Fitting a nanobody to a helix and strand surface of a DUF370 protein

This site posed a problem of mixed chemistry: a binder had to cover the hydrophobic side chains of a helix and its neighbouring strands while also accommodating the acidic groups around them. The target was a DUF370 domain-containing protein from Bacillota, and the binder was a nanobody of 113 residues. All structures, and all gains and losses described here, were computed rather than measured.

Target sequence: MYVHLGNNYIISFSDIIAILNIEPPISHDLKDVIDMARIERCLVSISEKGKEKSLVICNDKLYLSPISSNTLFKRAANR

Starting nanobody: EVQLVESGGGVVQPGGSLRLSCVASRITGRLLLMAWYRQTPGNQRDWLATIFSGGSTFYADSVKGRFTVSRDNAKNTVYLQMNSLRPEDTALYYCRDFIRNYWGQGTLVTVSS

Co-folded model of the target and the binder:
């Protein structure tokens, strides 16, 4: 089963560890995770800076998606 | 570079409990996202649990309700409390720094009567 993360990014649901809301206000800890993932080059930004709504944690990569965490959960639950 | 050392593995009877530890050293910065995996011979490493620096936790369905991940940020240590152990939990258990992609050497857990 696959999940569409926006802008033609599609991943297997089985690779998803967590889907987190990053709409403001964002916790200090989540901001640090995103900053470090960018530095370590394991972060995939799907949309323009400032339009991200969710952080999707997968086995090999982290994704910043313009689709809300609630919407992504609904997509995963409906399959 | 980060060095992760797991400990606490051993032999336990079915239904028993073990607590694994993962101590991180040589760290530049904080441990942000830490995970536990396990591996049986001839198989890929299986993800079990993940913990954020802020304490939020996530578990694979196979271990929910039996395993608990926790951390002590002051000691740069992550724990895996394993309860109600079953023979199929027998494996080599690994700690991973998810962002930096470093792995420990593993600690062996054997569950047998």
């Amino acid at each position: 089963m696959y999940v569409h993360l926006g802008n033609n990014y599609i991943i297997s649901f089985s690779d998803i560890i967590a889907i987190l809301n990053i709409e403001p206000p964002i916790s200090h800890d989540l901001k640090d995770v995103i900053d470090m993932a960018r530095i370590e080059r394991c972060l995939v930004s799907i949309s323009e800076k400032g339009k991200e709504k969710s952080l999707v944690i997968c086995n090999d990569k982290l994704y910043l998606s313009p689709i809300s965490s609630n919407t992504l959960f609904k997509r995963a639950a409906n399959r | 570079e980060v060095q992760l050392v797991e400990s606490g593995g051993g032999v336990v009877q079915p239904g028993g409990s073990l607590r694994l530890s993962c101590v991180a050293s040589r760290i530049t910065g904080r441990l942000l996202l830490m995970a536990w995996y396990r591996q049986t011979p001839g198989n890929q490493r299986d993800w079990l649990a993940t913990i954020f620096s802020g304490g939020s936790t996530f578990y694979a369905d196979s271990v929910k309700g039996r395993f608990t991940v926790s951390r002590d940020n002051a000691k740069n240590t992550v724990y895996l409390q394993m309860n109600s152990l079953r023979p199929e939990d027998t494996a080599l258990y690994y700690c991973r720094d998810f962002i930096r992609n470093y792995w420990g050497q593993g600690t062996l857990v054997t569950v047998s009567s």

Residues are numbered sequentially along each chain, without an antibody numbering scheme. In the starting model, the binder's CDR1 loop met the target helix around Asp29 to Met36, while CDR2 and CDR3 each reached both helix and strands. A script chose the substitutions, all in the binder, and each variant was compared with the baseline, the best design up to that point.

The first variant carried p.Phe98Arg in CDR3, where phenylalanine lay against target Ile17, Ile57, Cys58, Asn59 and Leu62. So edited, the binder was predicted to bind less strongly, and the substitution was dropped. No reliable binding arrangement emerged. A charged side chain was probably ill suited to this largely nonpolar patch.

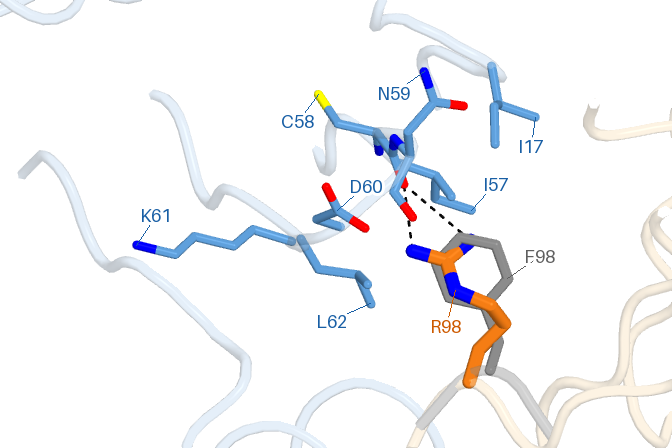
The p.Phe98Arg substitution near target Ile17, Ile57 and Leu62, with the old side chain gray, the new one orange and target residues blue. Each close-up shows one of several predicted models, with close polar atoms joined by dashes; the discussion ignores those that don't recur across predictions.

Next, p.Ile99Leu and p.Arg100Lys were made together in CDR3. Ile99 had rested on target Met36, Ala37, Glu40 and Leu62, while Arg100 only grazed Met36 and Glu40. Relative to the baseline, the pair made the predicted interaction much stronger, and both were kept. Leu99 now reached target Val33 in place of Glu40, and Lys100 settled against Glu40, although binder Leu33 lost contact with target Ile57. Matching leucine to nonpolar neighbours and lysine to an acid made chemical sense, but neither could be credited alone.

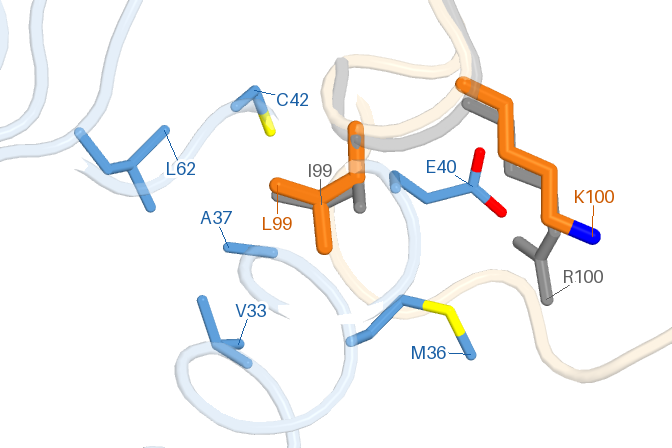
The p.Ile99Leu and p.Arg100Lys substitutions with target Val33, Met36, Ala37, Glu40 and Leu62.

With p.Phe98Ile, the ring touching target Ile17, Ile57, Asn59 and Leu62 gave way to a smaller hydrophobic group. The computed call was better, and this became the baseline. Ile98 only brushed target Ile17, but binder Leu33 regained target Ile57 and binder Thr50 met target Ile17; binder Ser53 lost its hydrogen bond to target Asp29. Removing bulk without adding charge may have let neighbouring residues sit closer to the strands.

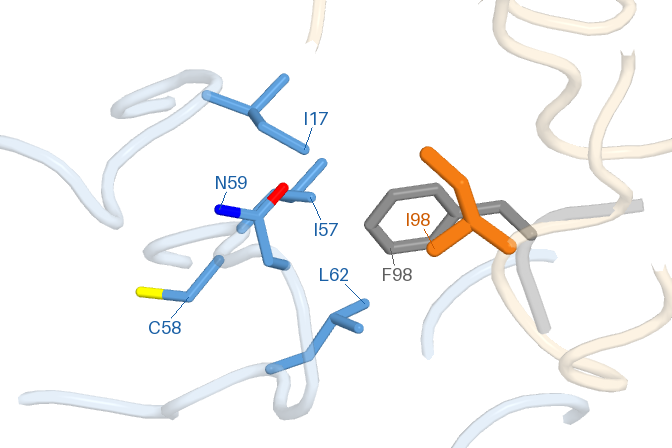
The p.Phe98Ile substitution with target Ile17, Ile57, Asn59 and Leu62.

In CDR1, p.Leu32Phe replaced a leucine lying on target Asp32, Val33 and Met36. This variant was expected to bind far less tightly than the baseline and was discarded. The complex could not be modelled with confidence, perhaps because a rigid ring was too large for this spot on the helix.

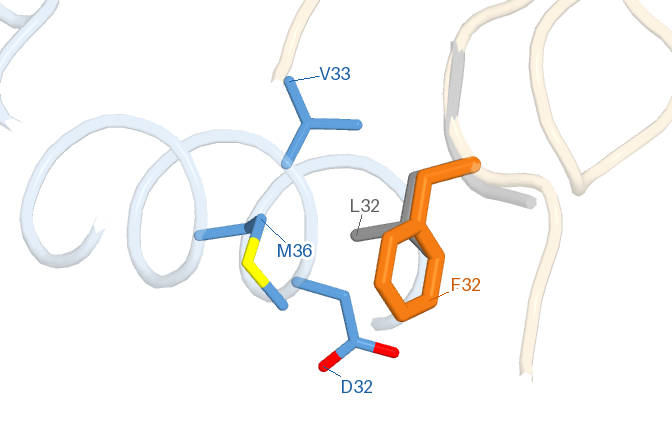
The p.Leu32Phe variant laid onto the earlier design's pose, beside target Asp32, Val33 and Met36.

The substitution p.Leu99Ala shortened the side chain that contacted target Val33, Met36, Ala37 and Leu62. With this change, the binder was predicted to bind much less strongly, so leucine stayed. The model gave no dependable placement. A methyl group presumably could not fill the hydrophobic space between helix and strand.

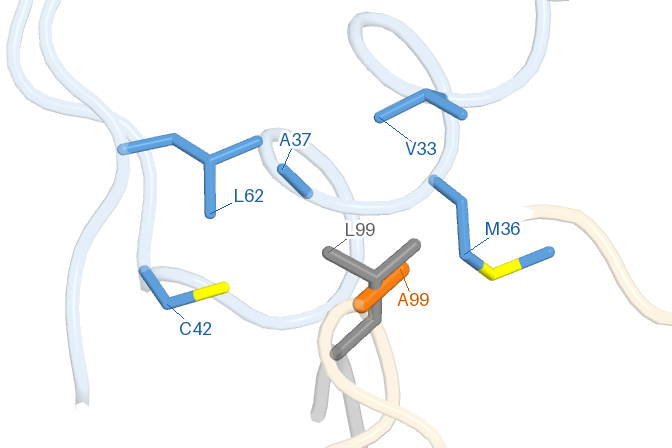
The p.Leu99Ala substitution with target Val33, Met36, Ala37 and Leu62.

Another variant combined p.Leu99Ala with p.Lys100Arg, altering both that hydrophobic contact and the lysine beside target Glu40. Relative to the baseline, the modelled interaction was far weaker, and neither was retained. Again the binding arrangement was uncertain. Since alanine alone had a similar effect, this said little about arginine, except that it offered no rescue.

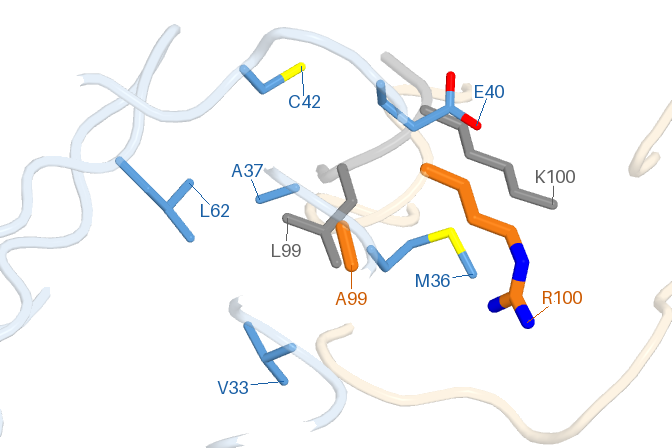
The p.Leu99Ala and p.Lys100Arg substitutions with target Val33, Met36, Glu40 and Leu62.

In CDR2, p.Ser53Val replaced a serine that by then made only glancing contact with target Asp29. The predicted verdict was better, and valine was carried forward. Val53 nestled against Asp29, while the backbone hydrogen bond from binder Gly54 to that residue disappeared. The added surface contact apparently outweighed the lost bond, which may have been worth little if water could replace it.

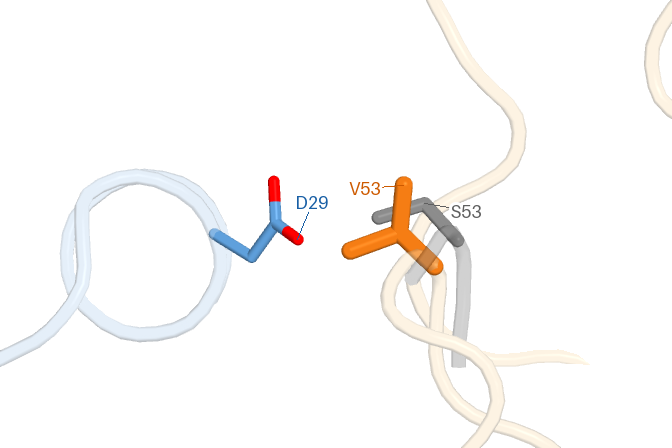
The p.Ser53Val substitution beside target Asp29.

The substitutions p.Arg30Lys and p.Val53Tyr then arrived together. Arg30, in CDR1, had formed salt bridges with target Asp29 and Asp32, and Val53 had leaned on Asp29. The variant was expected to bind much less tightly than the baseline and was set aside. Lys30 bridged only to Asp32 and Tyr53 scarcely reached Asp29, although binder Gly54 recovered its hydrogen bond there. A looser hold on Asp29 was a plausible cause, with either substitution possibly responsible.

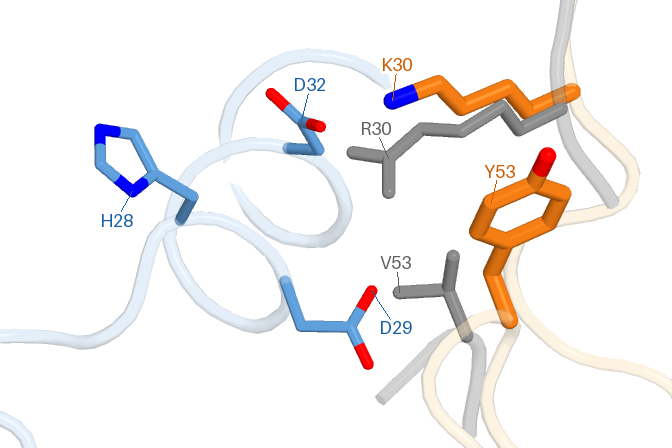
The p.Arg30Lys and p.Val53Tyr substitutions with target His28, Asp29 and Asp32.

Next door in CDR2, p.Gly54Pro replaced a glycine at the fringe of target Asp29. Edited this way, the binder was predicted to bind far less strongly, and glycine remained. Pro54 did lie against Asp29, so the contacts did not explain the loss. Proline restricts backbone angles and may have strained the loop.

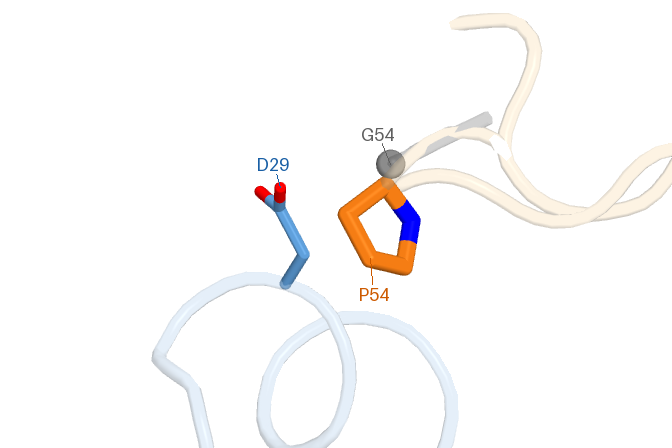
The p.Gly54Pro substitution beside target Asp29.

The substitution p.Arg30Tyr put a neutral aromatic group in place of the arginine paired with target Asp29 and Asp32. Against the baseline, it made the computed interaction much weaker and was rejected. Tyr30 held no persistent contact with the target, suggesting that these carboxylates needed a positive partner.

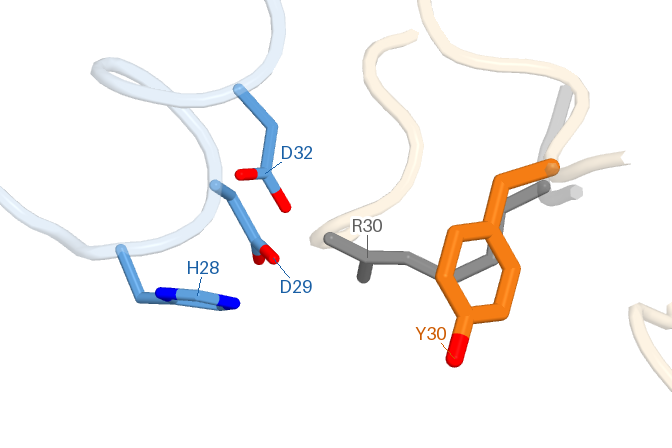
The p.Arg30Tyr substitution with target His28, Asp29 and Asp32.

With p.Leu99Tyr, a phenol replaced the leucine among target Val33, Met36, Ala37 and Leu62. The computed call was far worse, and the baseline stood. No trustworthy complex was obtained. Tyrosine was probably too bulky for the recess, and its hydroxyl would be costly to bury.

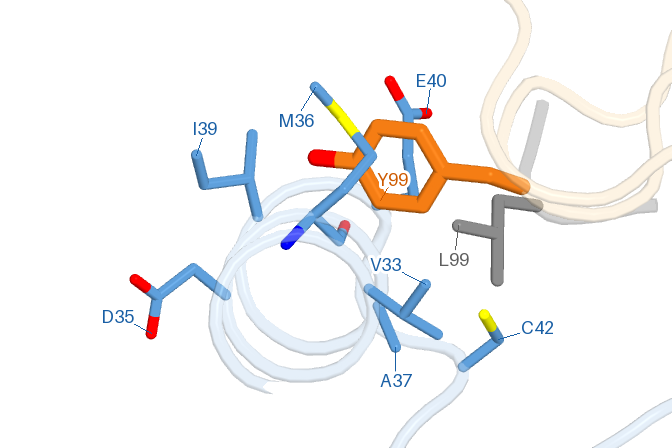
The p.Leu99Tyr variant laid onto the earlier design's pose, near target Val33, Met36, Ala37 and Glu40.

The substitution p.Lys100Val exchanged the lysine resting on target Glu40 for a short, branched side chain. This variant was expected to bind far less tightly than the baseline, so lysine was kept. Its position on the target was unresolved. Valine lacked the reach and positive charge shared by lysine and arginine, and either could have mattered near the glutamate.

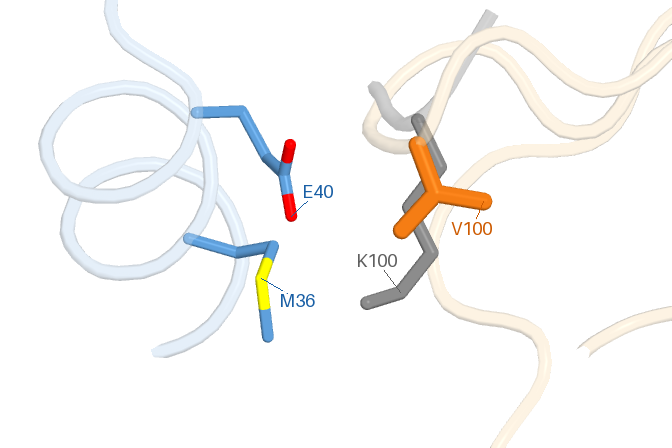
The p.Lys100Val variant laid onto the earlier design's pose, beside target Met36 and Glu40.

Then p.Arg30Lys was made alone, at the residue bridging target Asp29 and Asp32. The binder was predicted to bind less strongly, and arginine stayed. Lys30 preserved the same salt bridges, so the contacts gave no explanation, though arginine's broad guanidinium group may span neighbouring carboxylates better. The loss was milder than with Tyr53 also present, implying that the tyrosine had carried a cost of its own.

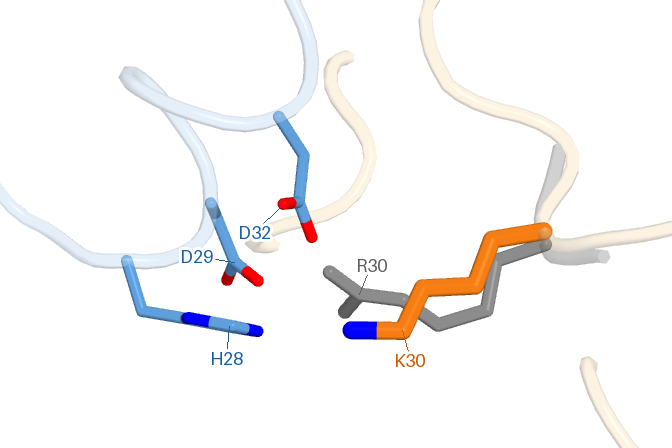
The p.Arg30Lys substitution with target His28, Asp29 and Asp32.

In CDR2, p.Phe52Leu replaced a ring seated on target Leu20, Val33 and Ile57. Relative to the baseline, it made the predicted interaction stronger and was adopted. Leu52 touched target Leu20, Leu30 and Ile57 only lightly, so added contact could not account for the gain. As at position 98, a smaller hydrophobic residue may have eased crowding.

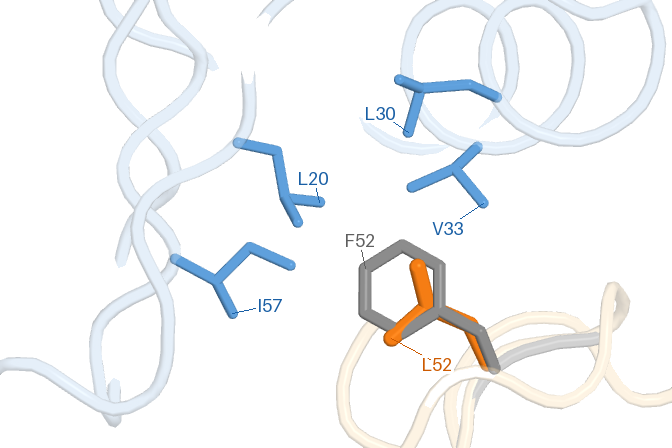
The p.Phe52Leu substitution with target Leu20, Leu30, Val33 and Ile57.

A further variant joined p.Thr50Ser in CDR2 with p.Leu99Phe. Thr50 had contacted target Ile17, and Leu99 had contacted target Val33, Met36, Ala37 and Leu62. The predicted verdict was far worse, and both were dropped. Ser50 made only faint contact with Ile17, while Phe99 kept leucine's partners and added target Cys42. An oversized ring would agree with the tyrosine result, but the loss of threonine's methyl group could also have contributed.

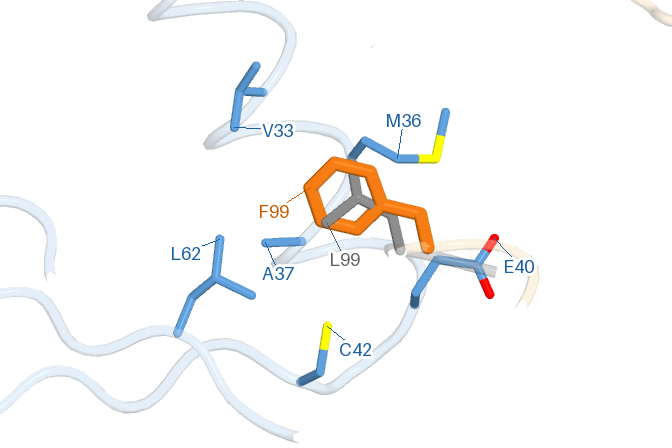
The p.Leu99Phe substitution with target Val33, Met36, Ala37, Cys42 and Leu62.

In CDR1, p.Leu33Trp enlarged a residue that touched target Ile57. The variant was expected to bind much less tightly than the baseline and was not kept. Trp33 extended from Ile57 to target Asp60, Lys61 and Leu62; binder Tyr37 gained contact with target Asn59, and binder Phe58 with target Ile17 and Ile57. However, binder Leu32 left target Val33, binder Thr50 left target Ile17, and binder Arg96 lost its hydrogen bond to the target Asn59 backbone. The indole seemed to win its contacts by displacing better ones.

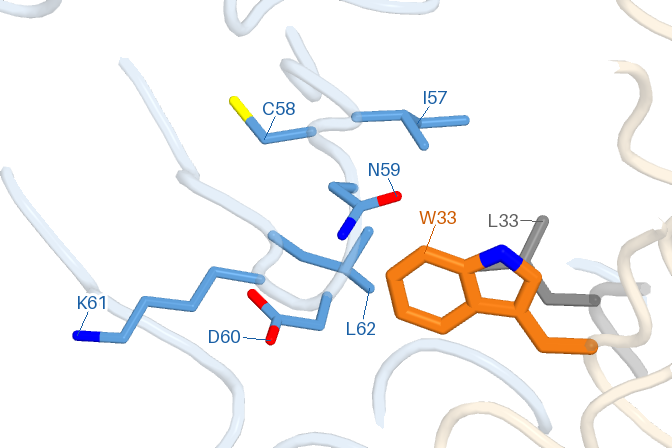
The p.Leu33Trp substitution with target Ile57, Asp60, Lys61 and Leu62.

The substitution p.Arg30Lys was also paired with p.Arg96Gly in CDR3. Arg30 had bridged target Asp29 and Asp32, while Arg96 bonded to the target Asn59 backbone and formed a salt bridge with target Asp60. So edited, the binder was predicted to bind far less strongly, and both arginines remained. No credible arrangement was found. Lys30 alone had cost less on an earlier baseline, so losing the polar contacts of Arg96 probably added to the damage.

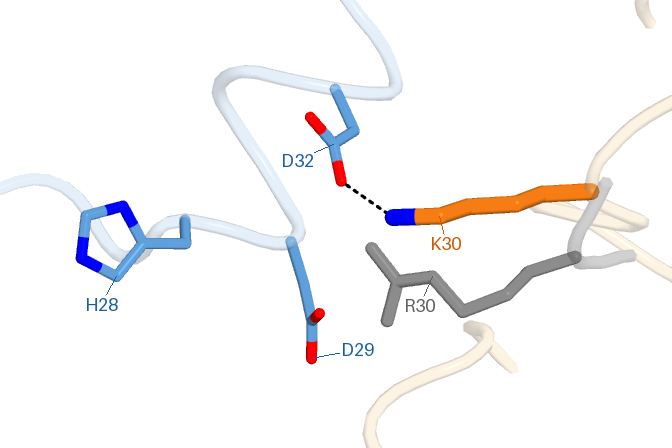
The p.Arg30Lys substitution with target His28, Asp29 and Asp32.

The substitution p.Leu32Ile swapped the leucine on target Asp32, Val33 and Met36 for its isomer. Relative to the baseline, the modelled interaction became much weaker, and leucine was retained. Ile32 kept only Val33, while binder Arg30 lost its salt bridge to target Asp29 and binder Leu99 lost target Val33. Taken with the phenylalanine result, this suggested a need for leucine's particular shape, since branching nearer the backbone seemed to shift the binder on the helix.

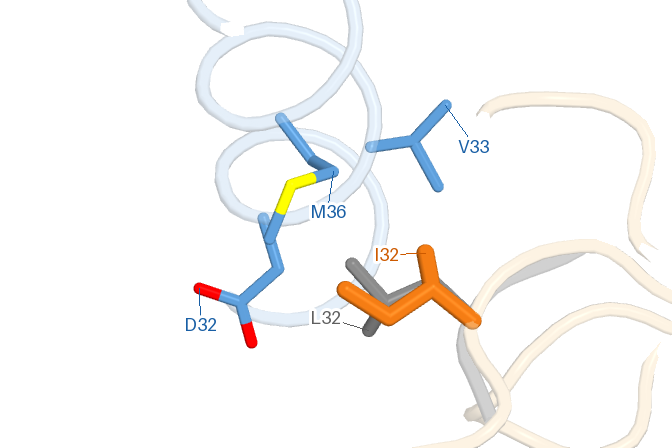
The p.Leu32Ile substitution with target Asp32, Val33 and Met36.

The best design overall carried p.Phe52Leu, p.Ser53Val, p.Phe98Ile, p.Ile99Leu and p.Arg100Lys. It was predicted to bind far better than the starting nanobody, with a confidently modelled interface.

Final nanobody: EVQLVESGGGVVQPGGSLRLSCVASRITGRLLLMAWYRQTPGNQRDWLATILVGGSTFYADSVKGRFTVSRDNAKNTVYLQMNSLRPEDTALYYCRDILKNYWGQGTLVTVSS

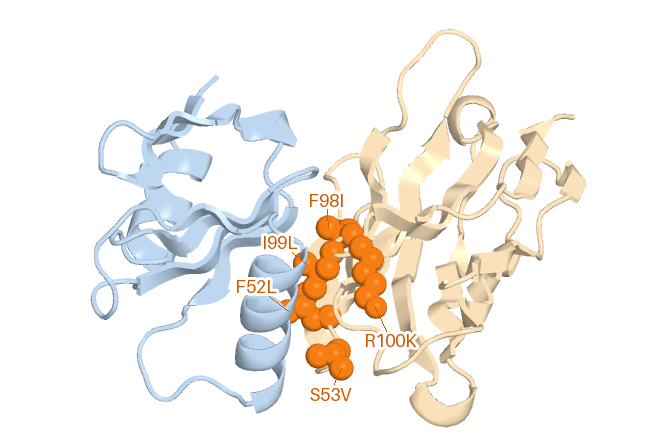
The whole final complex, with the target pale blue, the binder pale orange and side chains that differ from the start as orange spheres.

The predictions favored a closely fitted aliphatic centre bordered by positive charges. Binder Leu32 and Leu99 carried the hydrophobic contact around target Val33 and Met36, with Leu99 also reaching Ala37 and Leu62. Binder Leu33, Trp47, Thr50 and Phe58 covered the target strands at Ile57, Ile17, Ala18 and Leu20. At the edges, the models favored binder Arg30 against target Asp29 and Asp32, a long basic residue at binder position 100 near target Glu40, and probably binder Arg96 at target Asn59 and Asp60. Framework Tyr37 and Asp61 of the binder added a hydrogen bond to target Asn59 and a salt bridge to target Arg79, though neither was varied.

Elsewhere in the binder, the predictions preferred aliphatic residues to phenylalanine at 52 and 98, valine at 53, and glycine over proline at 54. They disfavored aromatic rings at 30, 32, 33 and 99, isoleucine at 32, alanine at 99, valine at 100 and arginine at 98. On this surface, a side chain that fitted without disturbing its neighbours was generally predicted to serve better than one that merely touched more of the target.